# Changing a minibinder against adenosine 5'-phosphosulfate reductase

The target was adenosine 5'-phosphosulfate reductase from Betaproteobacteria.

Target sequence: MPAPLAARWQALLADLARIADAHPDALLASSMGVEDTLLIHAVAQLPRPLEVFMLDTGRLHAETLAMVDVVRARYGIEVRVMHPDPEAVRAHVAAHGEFAFYESVELRKACCGIRKVEPLRRALAGHAAWITGQRREQSLTRAELSETEWDDTFGLRKFNPLASWTADEVWGVVRALDVPYNPLHDRGYPSIGCEPCTRAVRPGEDPRAGRWWWEQRDSRECGLHAGNLRAAGRPGVRPRDPLPADAAGPTATADTTATADTTAARAITDPLDPPRSTDTPNTPDTPNTTDTDITEASTS

Starting binder: MEDLSLEELAELIRRRFSSKGQFMYFFGRIPGPDAGLSYFSEEDKEFLEEMREAYERHGLRDLEERLEVFLR

In silico complex, binder last:
């Protein structure tokens, strides 16, 4: 491992050791994206173990769920798996349909409220701190992400020890230390969230394009939208730009923000994508493809 | 696969999916690998392959524009 990267790794271990000493009840949140398994590998090195938890939303890829067994086998860590209230899920689906999150941002936030925010609140209850794998590079709305902050939504300390890390640094350490990672990362998934809200990206496509892609379509300058009322000839009816360019694109696996999707990396291990009520509203001058509507949702 | 026009593809799509949500879920799988298909029936997987071939033939931009007309 190159000396600068080794220094970053040692600094991360020191940061996590300080967090564990100050907050022995801190929870490491994990979506089983590459940032999170890197943090699990780091936590496994500590003299004081930290509890790891995951939110199983009921809509995760099988590959993501299988990482629980991989982590147990590699590190002896039992990940606590939280589930949504099954009655709340059933009621939402009965009222709005199985795919309501494709219909509007409001319905997507409602789905995330039931499947992510409520279980996360239960997981964090009674704890003084939690740790996420969020990084500033993952979106423009995370450009001001602090390494340490107070989480107003859940009323506790939040640590983001990878906040300043680039995707290249994450993957550099992951490969050098043979850290296990979600195999979807090798199959065109730079960011991984709930299965219906995540797609693979094409060569040359923006690495963030695979999360809530239909919302990006609906909010593009050309006015494309799905599921809303459409009229032929409306201003802004535009297809999404295809990304057929294959030779000039960045690598789909290593240099992308594998948890760079706004809330996917956070959402598995974080509050709901809109539940960043402590976030300032996303301003028009932070146009990170709007896949980070977390900042838009917290005006209430 | 069959050399279907975009209009013929539109008709197949309208026959296959009973809701926009079902189609949006399916459409999100077209550009990617087979990973994450646990919710698909065998018939859906076959149709997905037909759509991937149509995607290759017509390009994404043309297909998306025509599909918007079809999702009304």
């Amino acid at each position: 491992m190159p000396a600068p990267l080794a220094a970053r790794w040692q600094a991360l271990l020191a940061d996590l050791a300080r967090i564990a000493d100050a907050h022995p009840d801190a929870l490491l949140a994990s979506s089983m994206g590459v940032e999170d398994t890197l943090l699990i590998h780091a936590v496994a090195q500590l003299p004081r173990p930290l509890e790891v938890f995951m939110l199983d939303t009921g809509r995760l890829h099988a590959e993501t769920l299988a990482m629980v067994d991989v982590v147990r086998a590699r590190y002896g860590i039992e990940v606590r798996v939280m589930h949504p209230d099954p009655e709340a899920v059933r009621a939402h689906v009965a009222a709005h349909g199985e795919f309501a999150f494709y219909e509007s941002v409001e319905l997507r936030k409602a789905c995330c409220g039931i499947r992510k925010v409520e279980p996360l609140r239960r997981a964090l209850a009674g704890h003084a701190a939690w740790i996420t794998g969020q990084r500033r590079e993952q979106s423009l709305t995370r450009a001001e992400l602090s390494e340490t902050e107070w989480d107003d939504t859940f009323g506790l300390r939040k640590f983001n020890p990878l906040a300043s890390w680039t995707a290249d640094e994450v993957w550099g350490v992951v490969r050098a230390l043979d850290v296990p990672y979600n195999p979807l990362h090798d199959r065109g998934y730079p960011s991984i969230g709930c299965e219906p809200c995540t797609r693979a990206v094409r060569p040359g496509e923006d690495p963030r394009a695979g999360r809530w892609w239909w919302e990006q379509r609906d909010s593009r300058e050309c006015g494309l939208h799905a599921g809303n009322l459409r009229a032929a000839g409306r201003p802004g009816v535009r297809p999404r730009d295809p990304l057929p360019a294959d030779a000039a694109g960045p690598t789909a696996t290593a240099d992308t923000t594998a948890t760079a999707d706004t809330t996917a990396a956070r959402a598995i291990t974080d509050p709901l994508d809109p539940p960043r009520s402590t976030d300032t509203p996303n301003t028009p001058d932070t146009p990170n493809t709007t896949d980070t509507d977390i900042t838009e949702a917290s005006t209430s | 696969m069959e050399d279907l026009s975009l209009e013929e593809l539109a008709e197949l799509i309208r026959r296959r999916f009973s809701s926009k949500g079902q189609f949006m879920y399916f459409f999100g799988r077209i550009p990617g690998p087979d990973a994450g298909l646990s919710y698909f029936s065998e018939e859906d997987k076959e149709f997905l392959e037909e759509m991937r071939e149509a995607y290759e033939r017509h390009g994404l931009r043309d297909l998306e524009e025509r599909l918007e007309v079809f999702l009304r």

Every structure and binding effect described here was predicted by computation rather than measured.

## Trial 1: P31→D + R61→D

The P31→D + R61→D variant's predicted affinity for the target increased. Binder P31, in a loop, had only grazed target R199, A200 and R202, whereas D31 formed a salt bridge with R202. Binder R61, also in a loop, had no steady contact, and D61 just reached R202. The binder shifted, bringing its L63 against target R199 and W213.

Adding negative charge and removing positive charge probably suited this arginine-rich patch, although neither change was tested alone. The variant became the working design.

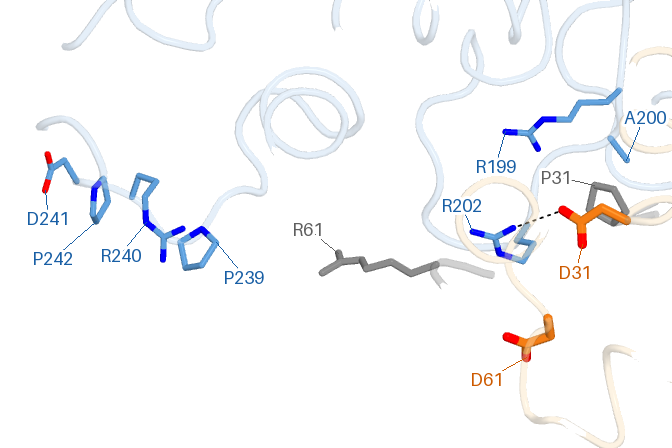
P31→D + R61→D near target R199, A200 and R202, with old side chains in gray, new ones in orange and target residues in blue. In every panel, a dashed line is a polar contact in that particular model; a bond that most other predictions lack is treated as absent in the text.

## Trial 2: K20→I + F27→L + P33→M + E68→G

For the K20→I + F27→L + P33→M + E68→G variant, the modelled interface bound far worse. No reliable pose emerged, so only the old contacts could be examined. Binder K20 in helix 2 had packed against target E103, and the binder's loop residue P33 against target Y189. Binder E68 had brushed target R217, while F27 had no steady partner.

Losing the rigid proline may have loosened the loop, and glycine may have weakened helix 4. The changes were discarded.

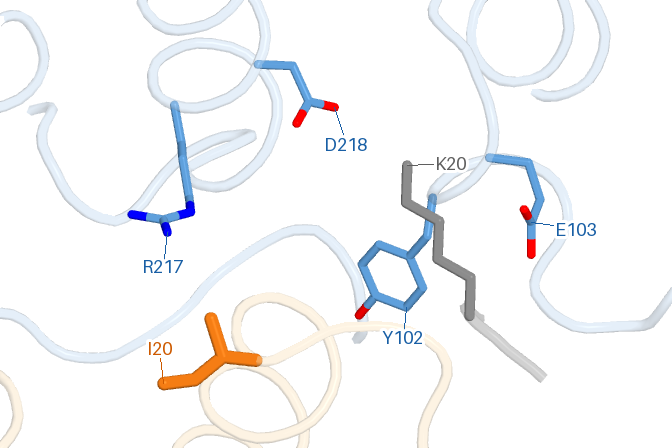
K20→I beside target Y102 and E103.

## Trial 3: D62→Q + E68→D

Calculations indicated that D62→Q + E68→D disfavored complex formation, and the variant could not be placed with confidence. The binder's loop residue D62 had packed against target R202 and formed a salt bridge with it, which neutral glutamine cannot do. That seemed the likelier cost, since binder E68 had only skimmed target R217 and aspartate kept its charge. The working design stayed as it was.

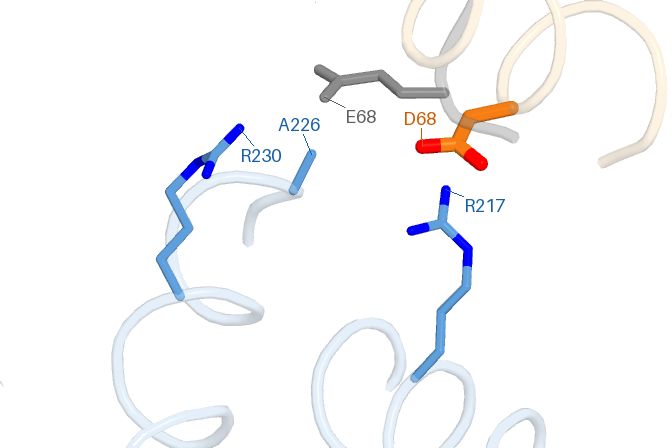
E68→D near target R217.

## Trial 4: K20→M + R29→L + L67→A + E68→Q

Predicted engagement of the target by the K20→M + R29→L + L67→A + E68→Q variant waned sharply, leaving no dependable pose. Binder R29 in helix 2 had made a salt bridge with target E195 and a hydrogen bond to the backbone of target T198. A leucine side chain can make neither.

In helix 4, binder L67 had rested on target R217, and alanine offered much less surface. Binder K20 had lain against target E103, and E68 had been peripheral. Several losses could have added up, and no change was kept.

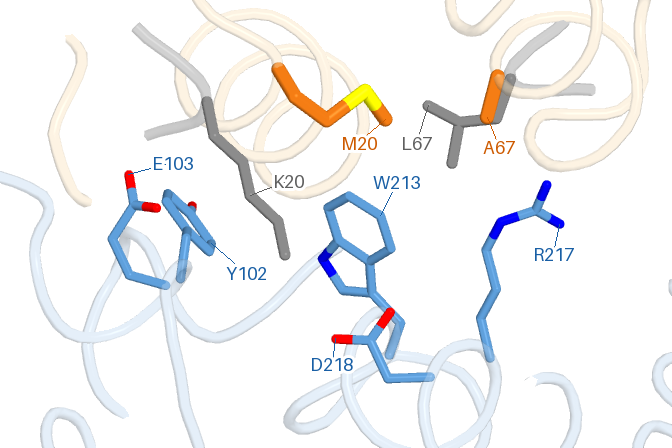
K20→M + L67→A with target E103, W213 and R217.

## Trial 5: Y25→M + P33→Y

With Y25→M + P33→Y, the binder was expected to grip the target far more loosely than the working design did. Its position became uncertain. Binder Y25 in helix 2 had packed against target F99, Y102, E195 and P196 while hydrogen bonding to E195.

Methionine is hydrophobic but lacks both the flat ring and the hydroxyl that appeared to suit this site. Tyrosine at binder position 33 also put a bulky group where proline had met target Y189. Either change could have been responsible, and both were dropped.

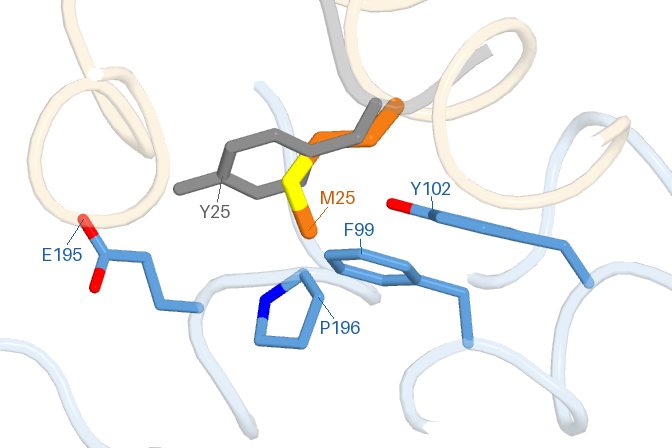
Y25→M among target F99, Y102, E195 and P196.

## Trial 6: R29→Y + L63→D

The R29→Y + L63→D variant's computed affinity decreased greatly, and no credible pose was found. Tyrosine could not reproduce the charge pairing of binder R29 with target E195. Binder L63 in helix 4 had packed against target R199 and W213, so aspartate placed a small charged group where a nonpolar one had met the tryptophan. Nearby arginines apparently did not make an acid welcome everywhere, though the loss of R29 confounded that reading. Neither change was retained.

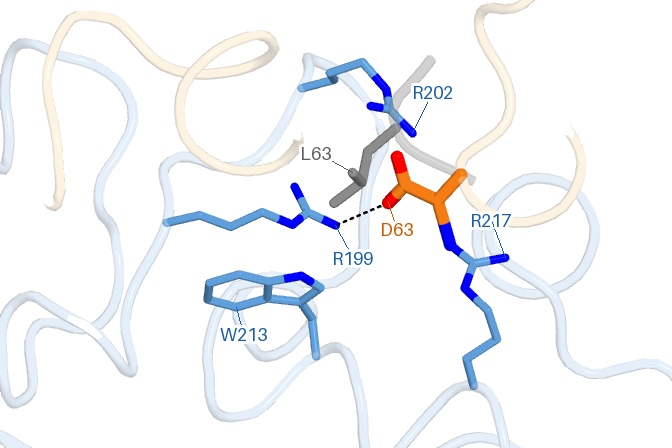
L63→D near target R199, R202 and W213.

## Trial 7: M24→L + L37→A + E68→K + L71→A

For the M24→L + L37→A + E68→K + L71→A variant, the modelled interface bound about as well as the working design's. Binder M24 in helix 2 had packed against target Y102, W213 and W214, and leucine kept Y102 and W213. The other changes removed only faint contacts, from binder L37 to target E195 and from binder E68 and L71 to target R217.

As the pose moved, binder F27 gained contact with target W213, perhaps offsetting binder K20 and L63 losing their partners. Tolerance of a charge reversal suggested that E68 had mattered little in the earlier trials. The working design was not replaced.

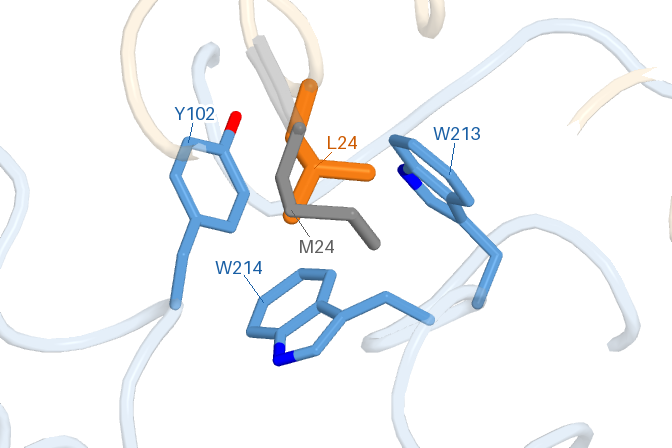
M24→L with target Y102, W213 and W214.

## Trial 8: Q22→S + L37→P

Calculations indicated that Q22→S + L37→P disfavored complex formation. Binder Q22 in helix 2 had packed against target F99, which the shorter serine scarcely reached. Proline at binder position 37 kept a marginal contact with target E195 but may have constrained the loop. The pose shifted, and binder L63 lost target W213. Thinner packing on these aromatic residues plausibly explained the decline, and the pair was set aside.

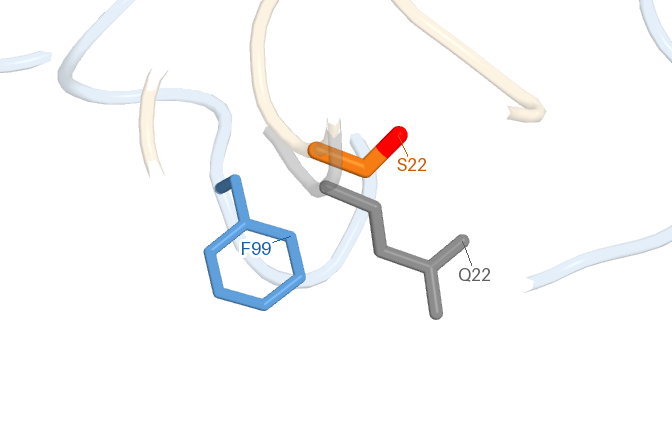
Q22→S beside target F99.

## Trial 9: P33→D + Y39→F + E64→T + E65→P

Predicted engagement by the P33→D + Y39→F + E64→T + E65→P variant fell steeply, with no trustworthy pose. The binder's loop residue Y39 had hydrogen bonded to the backbone of target G58 and packed against target R59, F99 and P196. Phenylalanine kept the ring but lacked the hydroxyl.

Binder P33, the partner of target Y189, was again replaced. Binder E64 and E65 had contributed little direct contact, but proline at position 65 could have disrupted helix 4. The causes could not be separated, and nothing was carried forward.

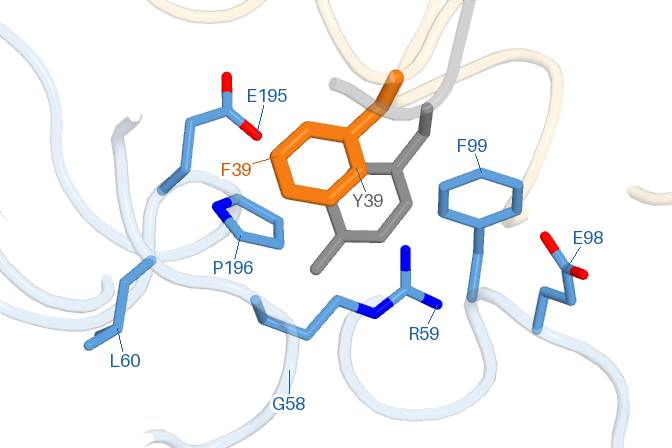
Y39→F near target G58, R59, F99 and P196.

## Trial 10: G32→D + L63→F

With G32→D + L63→F, the binder was predicted to grip the target more tightly than the working design did. The binder's loop residue G32 had merely brushed target A200. Aspartate there formed a salt bridge with target R187, and both hydrogen bonded to and packed against target Y189.

Binder F63 kept leucine's partners, target R199 and W213, and its ring may have suited their flat groups. The pose shifted, and binder K20 left target E103. The new polar contacts offered the clearest explanation, but the credit belonged to the pair, which entered the working design.

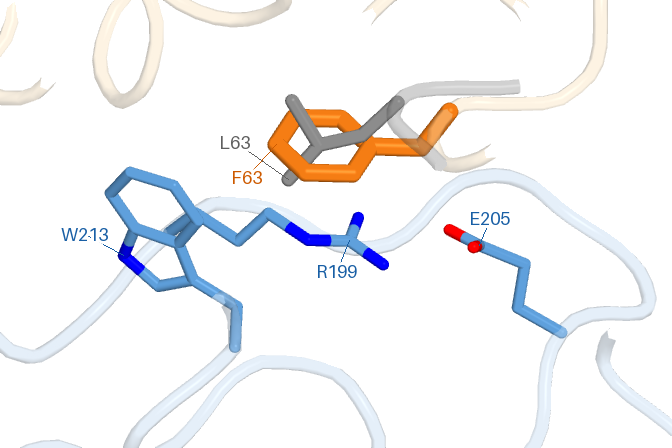
L63→F with target R199, E205 and W213.

## Trial 11: G21→W + Y25→M + D31→Y + A35→W

The G21→W + Y25→M + D31→Y + A35→W variant's predicted affinity dropped far below that of the working design, and its pose was unresolved. Binder G21 had sat close to target F99 and Y102, and binder A35 close to target E63, L184, R187, Y189 and E195. Those light contacts may have marked tight spaces with no room for tryptophan.

The variant also gave up the ring and hydroxyl of binder Y25 and the salt bridge from binder D31 to target R202. It was discarded.

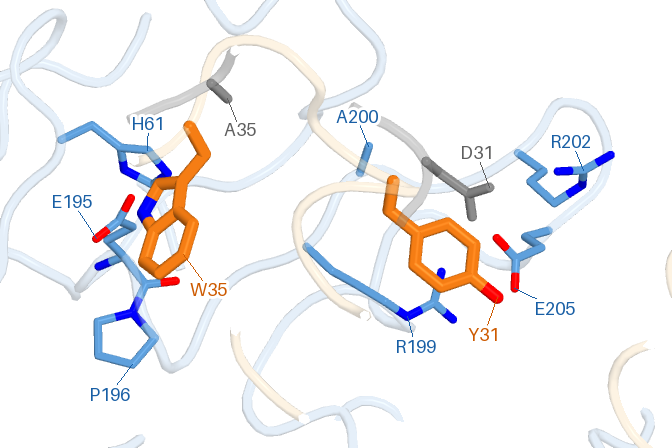
A35→W + D31→Y near target H61, E195, R199 and R202.

## Trial 12: E7→H + G36→V

For the E7→H + G36→V variant, the computed interface bound much worse and had no well-defined pose. Binder E7 in helix 1 had made no steady contact, while the binder's loop residue G36 had lain just within reach of target E63 and E195. Branched valine may have crowded that spot or prevented a backbone shape available to glycine. An indirect effect of histidine remained possible, and neither change was kept.

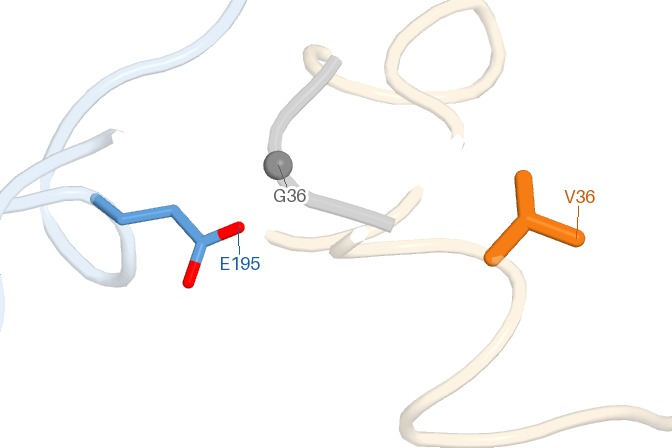
G36→V beside target E195.

## Trial 13: R15→Q + Q22→I

Calculations indicated that R15→Q + Q22→I strongly disfavored complex formation. Binder position 15 in helix 1 had no steady target contact before or after, and I22 packed against target F99 as glutamine had. The shifted pose even added a salt bridge from binder R29 to target E195 and packing of binder Y39 on target F99. The contacts did not explain this result. The working design was unchanged.

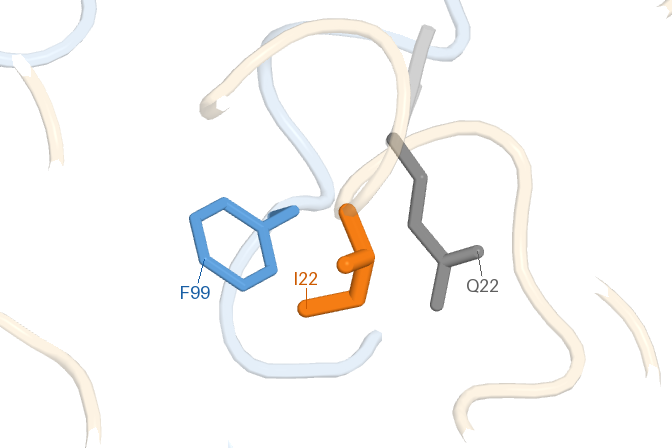
Q22→I beside target F99.

## Trial 14: R14→A + F17→M + R29→D + D32→E

Modelled engagement by the R14→A + F17→M + R29→D + D32→E variant weakened greatly, and no convincing pose remained. Binder R29 had hydrogen bonded to the backbone of target E195 and T198. Aspartate could not donate those bonds and would probably repel E195.

Glutamate at binder position 32 kept the charge, but its extra length may have spoiled the fit with target R187 and Y189. Binder R14 and F17 had no steady target contacts. The variant was dropped.

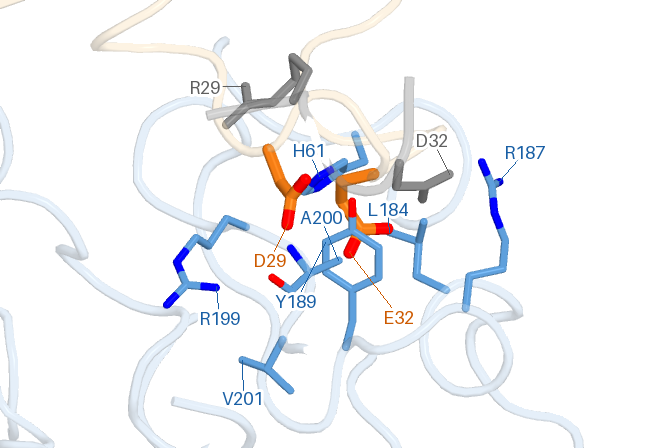
D32→E + R29→D near target R187, Y189 and R199.

## Trial 15: D34→E + F40→L + E64→D + R66→Q

With D34→E + F40→L + E64→D + R66→Q, the binder was expected to hold the target more tightly than the working design did. Binder R66 in helix 4 had sat near the like charge of target R202. Glutamine hydrogen bonded to R202 instead, plausibly turning a repulsion into an attraction.

Binder E34 lightly touched target E63 as well as its earlier neighbor R187, and position 40 stayed out of steady contact. Binder D64 gave up glutamate's packing on target R217 and only grazed W213. In the shifted pose, binder R29 gained a salt bridge with target E195, the backbone of binder G36 hydrogen bonded to target E63, and binder L37 packed against target R59. The changes were kept together, with none isolated as the cause.

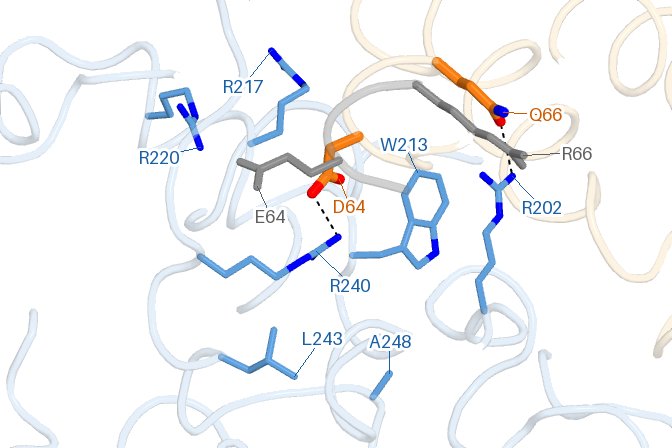
E64→D + R66→Q with target R202, W213 and R217.

## The resulting design

The best design overall carried P31→D + G32→D + D34→E + F40→L + R61→D + L63→F + E64→D + R66→Q, from trials 1, 10 and 15. It was predicted to bind far better than the starting binder, with a confidently modelled interface.

Final binder: MEDLSLEELAELIRRRFSSKGQFMYFFGRIDDPEAGLSYLSEEDKEFLEEMREAYERHGLDDFDEQLEVFLR

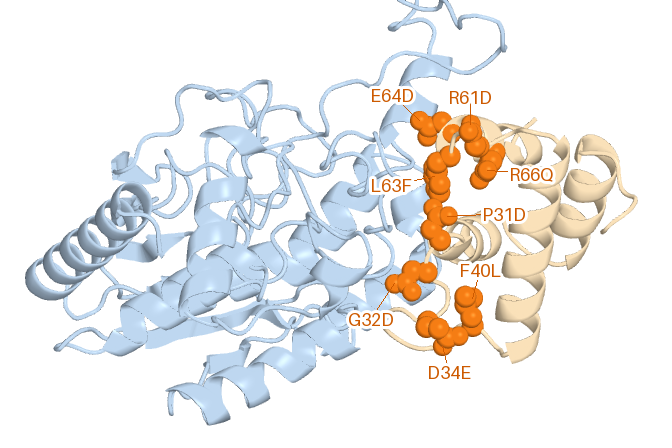
The final complex, with the target in pale blue, the binder in pale orange and side chains that differ from the start as orange spheres.

## What the predictions favored

Because changes always came in groups, preferences at single positions were inferences. On binder helix 2, the predictions favored keeping Y25, with its ring against target F99, Y102 and P196 and a hydrogen bond to target E195. They also favored R29, pairing with target E195 and bonding to the backbone there and at T198. Binder position 24 suited a hydrophobic side chain against target Y102 and W213, and glutamine was the best residue tried at position 22, against target F99.

The target's arginines favored well-placed acidic or neutral polar partners: binder D31, D61 and Q66 around target R202, and binder D32 at target R187 and Y189. Target W213, with R199 and R217, favored nonpolar packing from binder F63 and L67.

The predictions argued against positive charge beside target R202, an acid at binder position 29 or 63, and bulk at binder G21, A35 or G36. Variants that replaced binder P33, Y39 or D62, or put proline or glycine into helix 4, were also predicted to bind worse.